# Editing a nanobody against a histidine phosphatase family protein

Our target is a histidine phosphatase family protein from Poribacteria bacterium: MVFTFHACFRYELISFTWRKSTTMELYLIRHGQSTNNEGTRPRVADPPLTDIGVEQARWVGESLKDEGITRLYASPMLRTLQTARMISDSINLPPHIFVGLHEWGGIWEARGDGTAVQLPGLNRAGMREVCSDVVLSEDVTDQGWWFHEGFAGDIEGMAELSHENGLAFIAHLMEHHGDTEERVAAVSHGGSGGSLISAFFGLPPDVGYSRFTHNNTGVSKLSFTSERKQLLCLNRISHLPPEAITS

Our starting nanobody, numbered sequentially along its chain, is: EVQLQASGGGFVQPGGSLRLSCAASGSFFSLFGMGWFRQAPGKEREFVSAIRPGGGGESYYADSVKGRFTISRDNSKNTVYLQMNSLRAEDTATYYCAPLNGDGDALLLGYWGQGTQVTVSS

Folding the sequences together gives this model.
């Protein structure tokens, strides 16, 4: 009798309290396979998606269409903007550029003498050509978005910048979506995505990309409440057929 | 600032073996993914192999070298190695090492150094 009564009330009480409100969620998504990831073509400074990368982006977008996403963010790099465009098609939200989501090292190209030069990346017109409804931030200029110098060979500086950018993005999310039940998506990279998760949990800068890894279009979910931070999943790839899994 | 020095190249007959070394300076070696790249005359630099950070890190290989080459690292010596077995003429190139980002790009963008020459010929 006591057991039956207690078990009945326990199930009802547990069910009644399962859905605490005020949890904001971030869906962190690595871009689809780029031509640099594929490794069968010469490296380019700001690589586009491969054909399979486009299909990966379409599949991840389809997997998100019923998740109730209310905002889509993207890194300013071509591969992330192309990925975000495919997601945008499925969820009917324009990508909002957040420059700090960029990959370590920004935009660079190798010279024939063994040196490298930093390049400004896509400008405002170039981003609109890729995705006509993209929402641009003020730090994307008519000259581009990447103007840092002296990062060649400064791996510690690249890691520190990515960590600081992760903190800035988290602060931006808390300011605009904190204390809500919003689900927001962000398209980022392997290195900067790992840095963002490390920054979210107050870990030191993640030099060497060692803590949190993603396949192309891998999805991680972070939960934001006033009382706790959670990693709900890391590198979900269930939208991909086995032959389309790349990294 | 990280500085990398590749060594251990030389002349070898087809089917032979060589072991390349890449010594790194700097305090964060054990935290980096490391990669080997090669460049033959008149060709673009291509990926050969990579190893994730840490003492038990996963290794990755280009299809053309898989099963013949083995990457490893010794964090106590700040050194990554490439053991090359069953060498073929097509392996002739200058070999370079670099730390990697999350996309597999070399992070030492302006400074590949001179590399180490591997020549495979009968």
């Amino acid at each position: 009798m006591v057991f039956t009564f207690h078990a009945c009330f326990r199930y009802e009480l547990i069910s009644f309290t399962w859905r605490k409100s005020t949890t904001m969620e971030l869906y962190l998504i690595r871009h689809g396979q780029s031509t640099n990831n594929e490794g069968t073509r010469p490296r380019v400074a700001d690589p586009p998606l491969t054909d399979i990368g486009v299909e990966q982006a379409r599949w991840v977008g389809e997997s998100l269409k019923d998740e109730g996403i209310t905002r889509l963010y993207a890194s300013p790099m071509l591969r992330t903007l192309q990925t975000a465009r495919m997601i945008s098609d499925s969820i009917n939200l324009p990508p909002h550029i957040f420059v700090g989501l960029h990959e370590w090292g920004g935009i660079w190209e190798a010279r024939g003498d063994g040196t490298a030069v930093q390049l400004p990346g896509l400008n405002r017109a170039g981003m609109r050509e890729v995705c006509s409804d993209v929402v641009l931030s003020e730090d994307v200029t008519d000259q581009g978005w990447w103007f840092h110098e002296g990062f060649a060979g400064d791996i510690e500086g690249m890691a520190e910048l990515s960590h600081e950018n992760g903190l800035a993005f988290i602060a931006h999310l808390m300011e605009h979506h904190g204390d809500t039940e919003e689900r927001v998506a962000a398209v980022s990279h392997g290195g900067s995505g790992g840095s963002l998760i490390s920054a979210f949990f107050g870990l030191p800068p993640d030099v060497g990309y060692s803590r949190f890894t993603h396949n192309n279009t891998g999805v991680s979910k972070l939960s934001f409440t006033s009382e706790r931070k959670q990693l709900l999943c890391l590198n979900r790839i269930s939208h991909l057929p086995p032959e389309a899994i790349t990294s | 600032e990280v500085q990398l020095q590749a060594s251990g190249g030389g002349f070898v007959q087809p089917g032979g073996s060589l072991r390349l070394s890449c010594a790194a300076s700097g305090s964060f070696f054990s935290l980096f993914g490391m990669g080997w790249f090669r460049q033959a005359p008149g060709k673009e630099r291509e990926f050969v192999s990579a190893i994730r950070p840490g003492g038990g890190g996963e290794s990755y290989y280009a299809d053309s070298v898989k099963g013949r080459f083995t990457i490893s690292r010794d964090n106590s010596k700040n050194t990554v190695y490439l053991q090359m077995n069953s060498l073929r003429a097509e392996d002739t190139a200058t070999y370079y090492c670099a730390p990697l980002n999350g996309d597999g790009d070399a992070l030492l963008l302006g400074y590949w150094g001179q590399g180490t020459q591997v020549t495979v010929s009968s």

All the structures and binding outcomes here are computational estimates, and none has been measured.

## Phe28 to Leu and Asp105 to Lys

We begin by changing the nanobody's Phe28 to Leu and Asp105 to Lys, and predicted binding is much weaker. Phe28, in CDR1, has no stable partner, but Asp105, in CDR3, forms a salt bridge with target Arg43 and rests against target Trp108. Lysine would put a positive charge beside that arginine. Repulsion is plausible, although we have two edits and no reliable model of the complex.

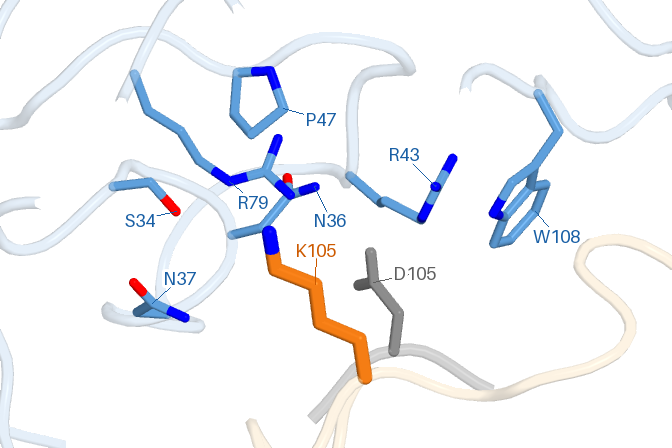
Asp105 to Lys, overlaid on the earlier pose, with the old side chain gray, the new one orange, and target residues including Arg43, Arg79 and Trp108 blue. These views use one predicted model apiece and draw its polar contacts as dashes; some don't hold up in repeat predictions, and the text doesn't count them.

## Gly33 to Val and Asp105 to Pro

Next we try Gly33 to Val with Asp105 to Pro. Predicted affinity falls against the incumbent, our best design so far, which is still the starting nanobody. Gly33, in CDR1, makes no lasting contact, and the mutant cannot be placed with confidence. Proline, like lysine, cannot form the salt bridge to target Arg43, so that loss may contribute to both results.

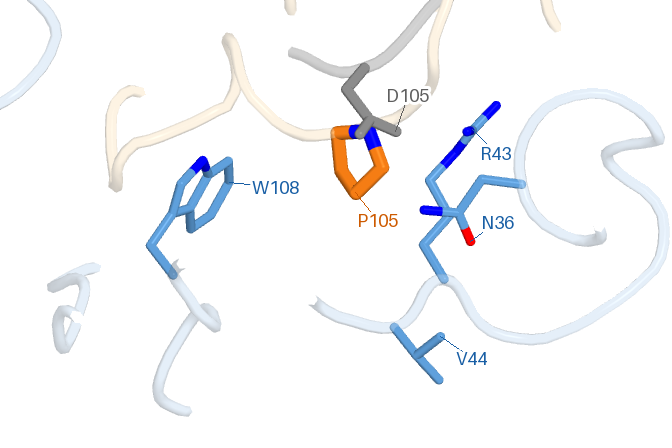
Asp105 to Pro, near target Asn36, Arg43, Val44 and Trp108.

## Arg52 to Ser and Leu108 to Gly

With Arg52 to Ser and Leu108 to Gly, predicted binding is about the same, and we keep the incumbent. In CDR2, Arg52 only grazes target Thr213, so serine has little to lose. In CDR3, glycine gives up leucine's packing against target Gly153 and Ile155. A new hydrogen bond from the backbone of binder Gly33 to target Tyr209 may compensate.

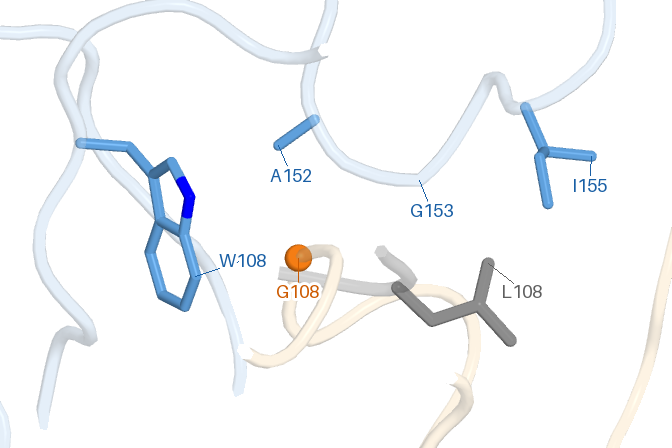
Leu108 to Gly, with target Trp108, Ala152, Gly153 and Ile155.

## Phe28 to Tyr and Asp103 to Glu

Now take Phe28 to Tyr and Asp103 to Glu. Predicted binding is weaker. Binder Asp103, in CDR3, forms salt bridges with target Arg30 and Arg79 and hydrogen bonds with target His31 and Asn37. Glutamate keeps the charge but is longer, perhaps too long for this arrangement. Without a dependable pose, we cannot check that or exclude the tyrosine as a cause.

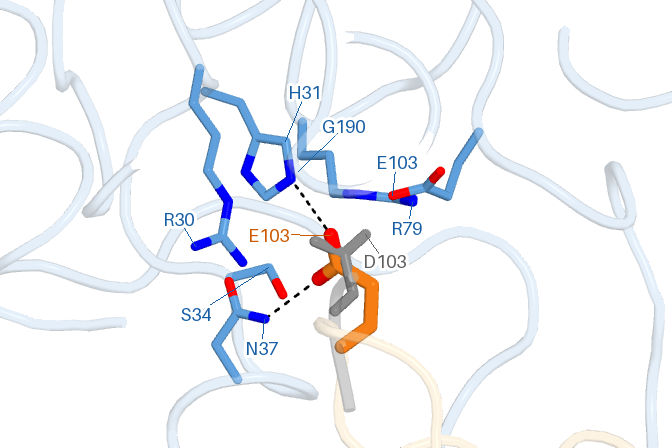
Asp103 to Glu, among target Arg30, His31, Asn37 and Arg79.

## Ala106 to Ile

Ala106 to Ile, on its own, leaves predicted affinity essentially unchanged. At this CDR3 position alanine just brushes target Trp108, while isoleucine packs against it. Meanwhile binder Asp105 loses its contact with that ring and trades target Arg43 for Arg79 as its salt-bridge partner. The gains and losses may cancel, and the incumbent stays.

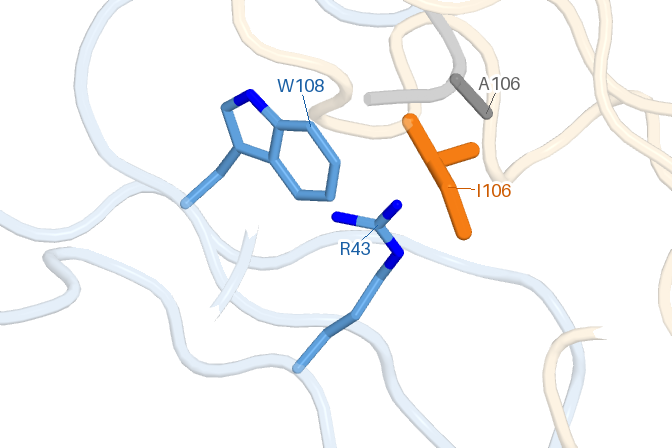
Ala106 to Ile, beside target Arg43 and Trp108.

## Asn101 to Lys and Gly102 to Lys

When we change Asn101 to Lys and Gly102 to Lys, predicted affinity falls sharply. In the incumbent's CDR3, Asn101 lightly touches target Glu103, Trp104 and Tyr209, and the Gly102 backbone hydrogen-bonds to target Arg30. The mutant has no trustworthy pose, but two long, positive side chains probably suit this arginine-bearing site poorly.

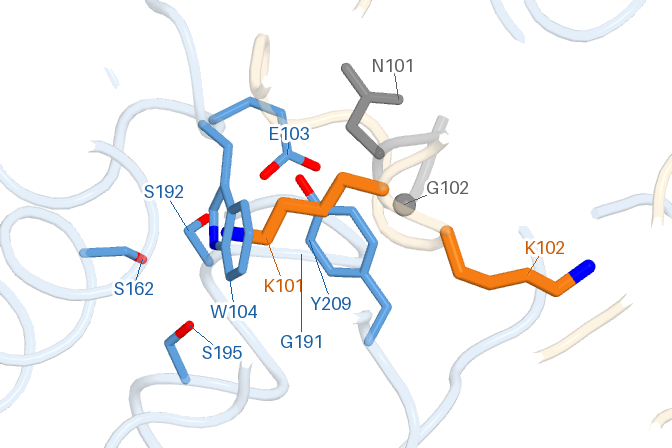
Asn101 to Lys and Gly102 to Lys, overlaid on the earlier pose near target Glu103, Trp104 and Tyr209.

## Gly54 to Asp and Leu108 to Pro

This mutant combines Gly54 to Asp with Leu108 to Pro. Predicted binding is stronger, and it becomes the incumbent. Position 54, in CDR2, has no stable contact before or after. Where leucine lies against target Gly153 and Ile155, proline meets target Gly105, Trp108 and Met158 and forms a backbone hydrogen bond with Gly153.

Binder Ala106 and framework Trp112 also settle against target Trp108, as binder Asp105 and Leu109 leave it. Proline restricts the backbone and may be reshaping the loop, though we cannot separate the two edits.

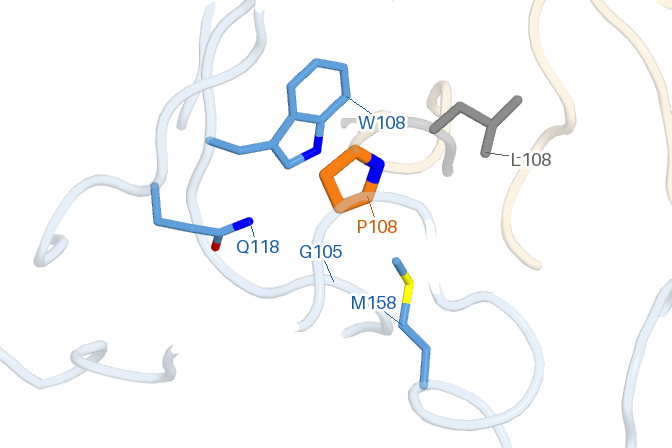
Leu108 to Pro, with the old binder overlaid on the new pose, near target Gly105, Trp108, Gln118 and Met158.

## Asp103 to Thr and Asp105 to Trp

From there we try Asp103 to Thr and Asp105 to Trp, and predicted binding is far weaker. Neither replacement is charged, so neither can maintain the aspartates' salt bridges to target Arg30, Arg79 and Arg43. No convincing complex emerges. Lost charge pairing is a likely explanation, with tryptophan's bulk another possibility.

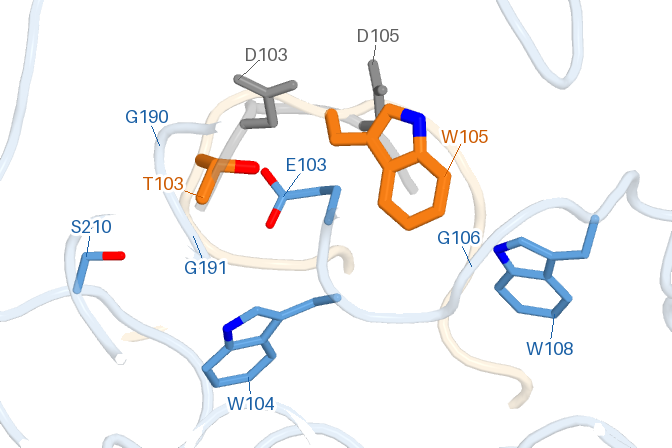
Asp103 to Thr and Asp105 to Trp, with target Glu103, Trp104, Trp108 and Ser210.

## Ala106 to Ile and Gly110 to Lys

Here Ala106 to Ile returns, alongside Gly110 to Lys. Predicted affinity rises, and we carry both forward. Ile106 keeps alanine's packing against target Trp108 and adds a backbone hydrogen bond to it. Further along CDR3, Lys110 rests against target Ala152, which glycine only skims. Binder Phe28 also gains contact with target Glu156 and Asp206.

It is tempting to credit lysine, since isoleucine alone makes little difference in the starting design. But that loop lacks Pro108, so either edit could matter here.

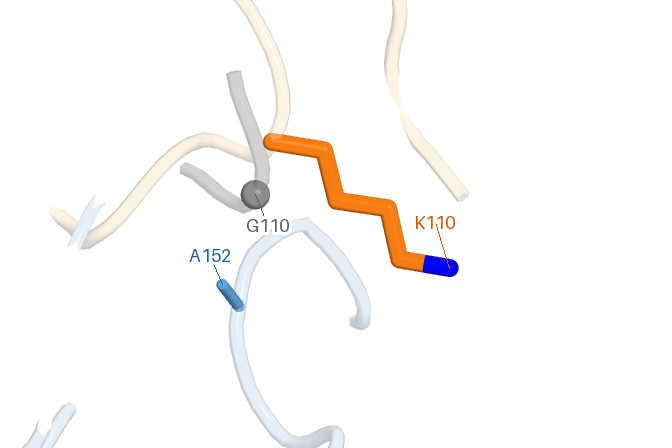
Gly110 to Lys, beside target Ala152.

## Gly102 to Gln

With Gly102 to Gln, predicted affinity hardly moves, and the incumbent stays. Glycine's contacts are faint by now, whereas glutamine packs against target Gly190, Gly191 and Tyr209 and hydrogen-bonds with target Arg30 and Tyr209. Elsewhere, however, binder Leu31 and Tyr60 lose hydrogen bonds, and binder Pro53 leaves target Ser210. The local gain seems to be paid for across the interface.

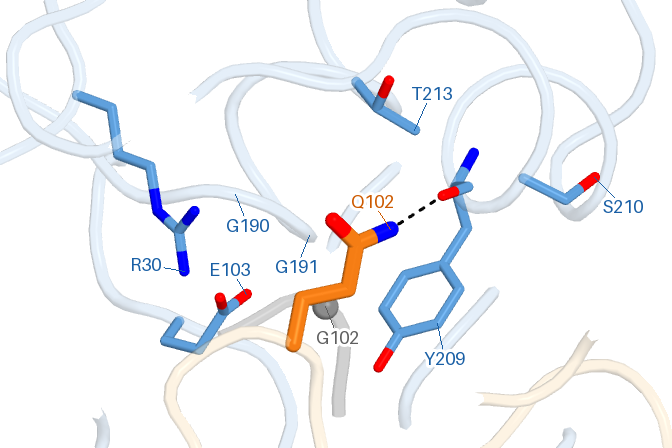
Gly102 to Gln, among target Arg30, Gly190, Gly191 and Tyr209.

## Phe28 to Thr and Pro108 to Leu

Now we change Phe28 to Thr and Pro108 to Leu, and predicted binding weakens. Phenylalanine packs against target Glu156 and Asp206, but the smaller threonine scarcely reaches Glu156. Leucine keeps the backbone bond to target Gly153, while exchanging target Gly105 and Met158 for Ala116 and Gln118. Binder Leu109 and Trp112 lose hydrogen bonds to the target's backbone. This fits a loop-shaping role for proline, although the loss at position 28 may also count.

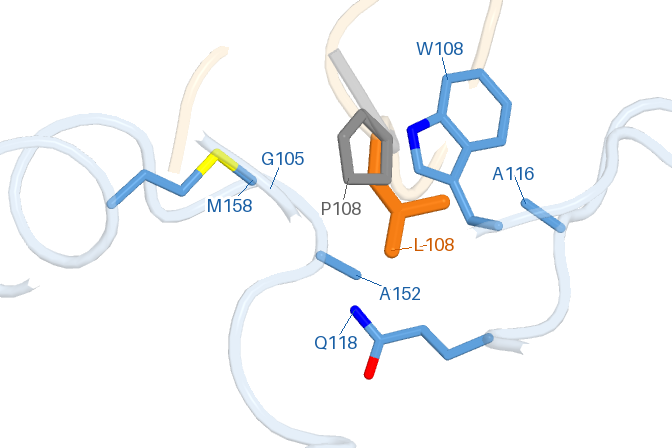
Pro108 to Leu, with target Gly105, Trp108, Ala116, Gln118, Ala152 and Met158.

## Ser27 to Arg and Phe28 to Trp

In CDR1, Ser27 to Arg with Phe28 to Trp gives much the same predicted binding, so we keep neither. Tryptophan extends phenylalanine's packing to target Ala159 and Pro205 and hydrogen-bonds to target Glu156. Arg27, though, loses serine's hydrogen bond to that glutamate and forms no salt bridge in its place. One edit may offset the other.

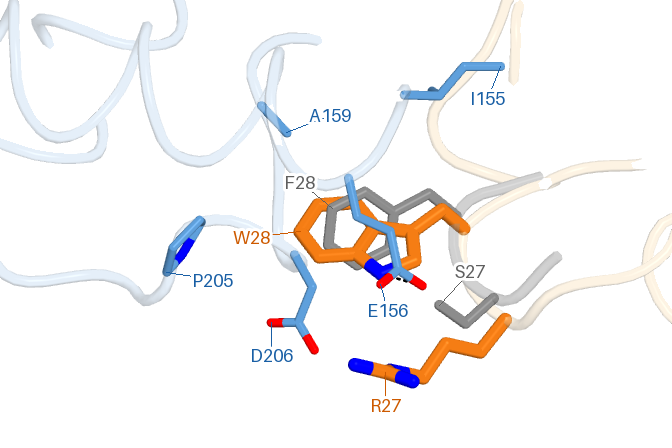
Ser27 to Arg and Phe28 to Trp, near target Glu156, Ala159, Pro205 and Asp206.

## Phe28 to Arg

The next mutant carries only Phe28 to Arg. Predicted affinity rises greatly, giving us a new incumbent. Arginine still packs against target Asp206, but now forms a salt bridge with it, and its backbone hydrogen-bonds to target Glu156. Nearby, binder Leu31 gains packing against target Ile155 and Glu156.

Here we can credit a single edit. The likely reason is that arginine supplies both reach and a charge complementary to this acidic patch, a combination the other residues tried at position 28 lack.

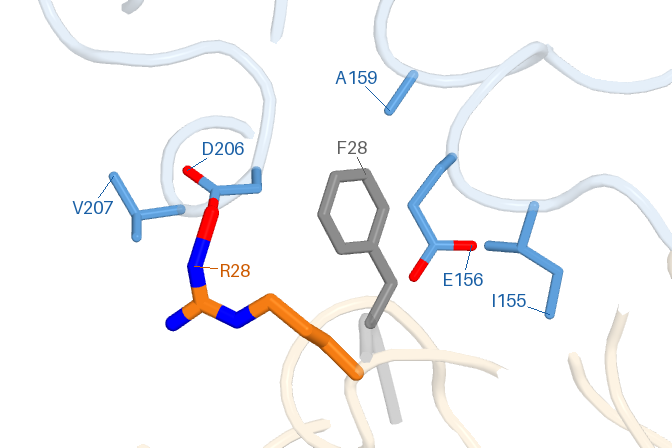
Phe28 to Arg, with target Ile155, Glu156 and Asp206.

## Ile106 to Leu and Leu109 to Ser

Back in CDR3, Ile106 to Leu with Leu109 to Ser makes predicted binding much weaker. Isoleucine lies against target Arg43 and Trp108, while leucine, branched differently, only grazes target Trp108 and Ala110. Ser109 contacts target Thr115 and Ala116, but the backbone-to-backbone bond with Ala116 gives way to a side-chain bond. Farther off, binder Val2 and Ser27 lose hydrogen bonds to target Gly153 and Glu156, respectively. Either edit may shift how the nanobody sits.

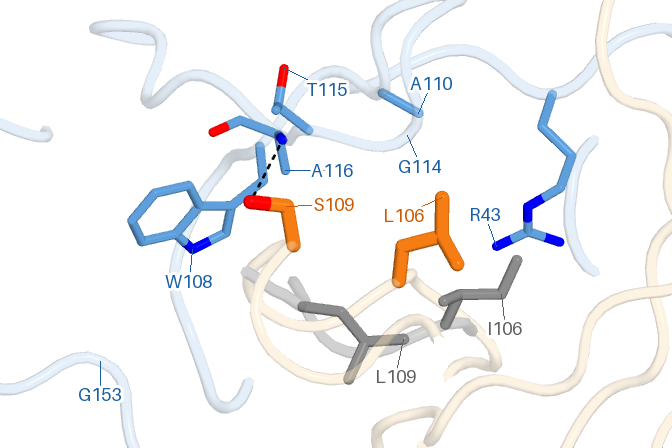
Ile106 to Leu and Leu109 to Ser, near target Arg43, Trp108, Thr115 and Ala116.

## Leu107 to Tyr

With Leu107 to Tyr, predicted affinity falls steeply. This CDR3 leucine nestles among target Trp104, Ile155 and Met158, a hydrophobic group. Tyrosine loses Trp104 and hydrogen-bonds to the backbone of target Asp154 and Ile155, while binder Ser27 and Arg28 lose their hydrogen bonds to target Glu156. The larger, more polar ring apparently fits poorly and disturbs CDR1.

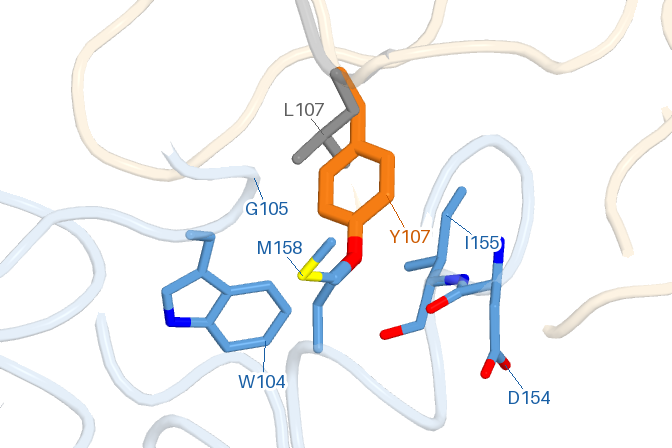
Leu107 to Tyr, among target Trp104, Asp154, Ile155 and Met158.

## The edits together

Our best design carries Phe28 to Arg, Gly54 to Asp, Ala106 to Ile, Leu108 to Pro and Gly110 to Lys. Its interface is modelled with confidence, and its predicted binding is far stronger than the starting nanobody's.

Its sequence is: EVQLQASGGGFVQPGGSLRLSCAASGSRFSLFGMGWFRQAPGKEREFVSAIRPDGGGESYYADSVKGRFTISRDNSKNTVYLQMNSLRAEDTATYYCAPLNGDGDILPLKYWGQGTQVTVSS

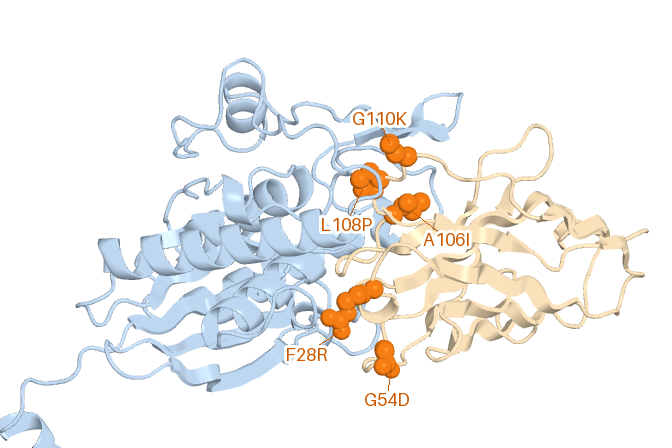
The final complex, with the target pale blue, the binder pale orange and the side chains that differ from the start as orange spheres.

So what does this target want? The predictions favor aspartates at binder positions 103 and 105, facing target Arg30, Arg79 and Arg43, although every edit there comes paired with another. They favor hydrophobic residues of particular shapes next door: Ile106 and Pro108 against target Trp108, and, most clearly, Leu107 against target Trp104, Ile155 and Met158. In CDR1, they favor Arg28 opposite target Asp206. Binder Lys110 may help, while Asp54 has no evident role.

They argue against removing or lengthening the CDR3 aspartates, putting lysines at both 101 and 102, placing tyrosine at 107, or combining Leu106 with Ser109. And they give little reward for extra contacts in one place when the nanobody loses others elsewhere.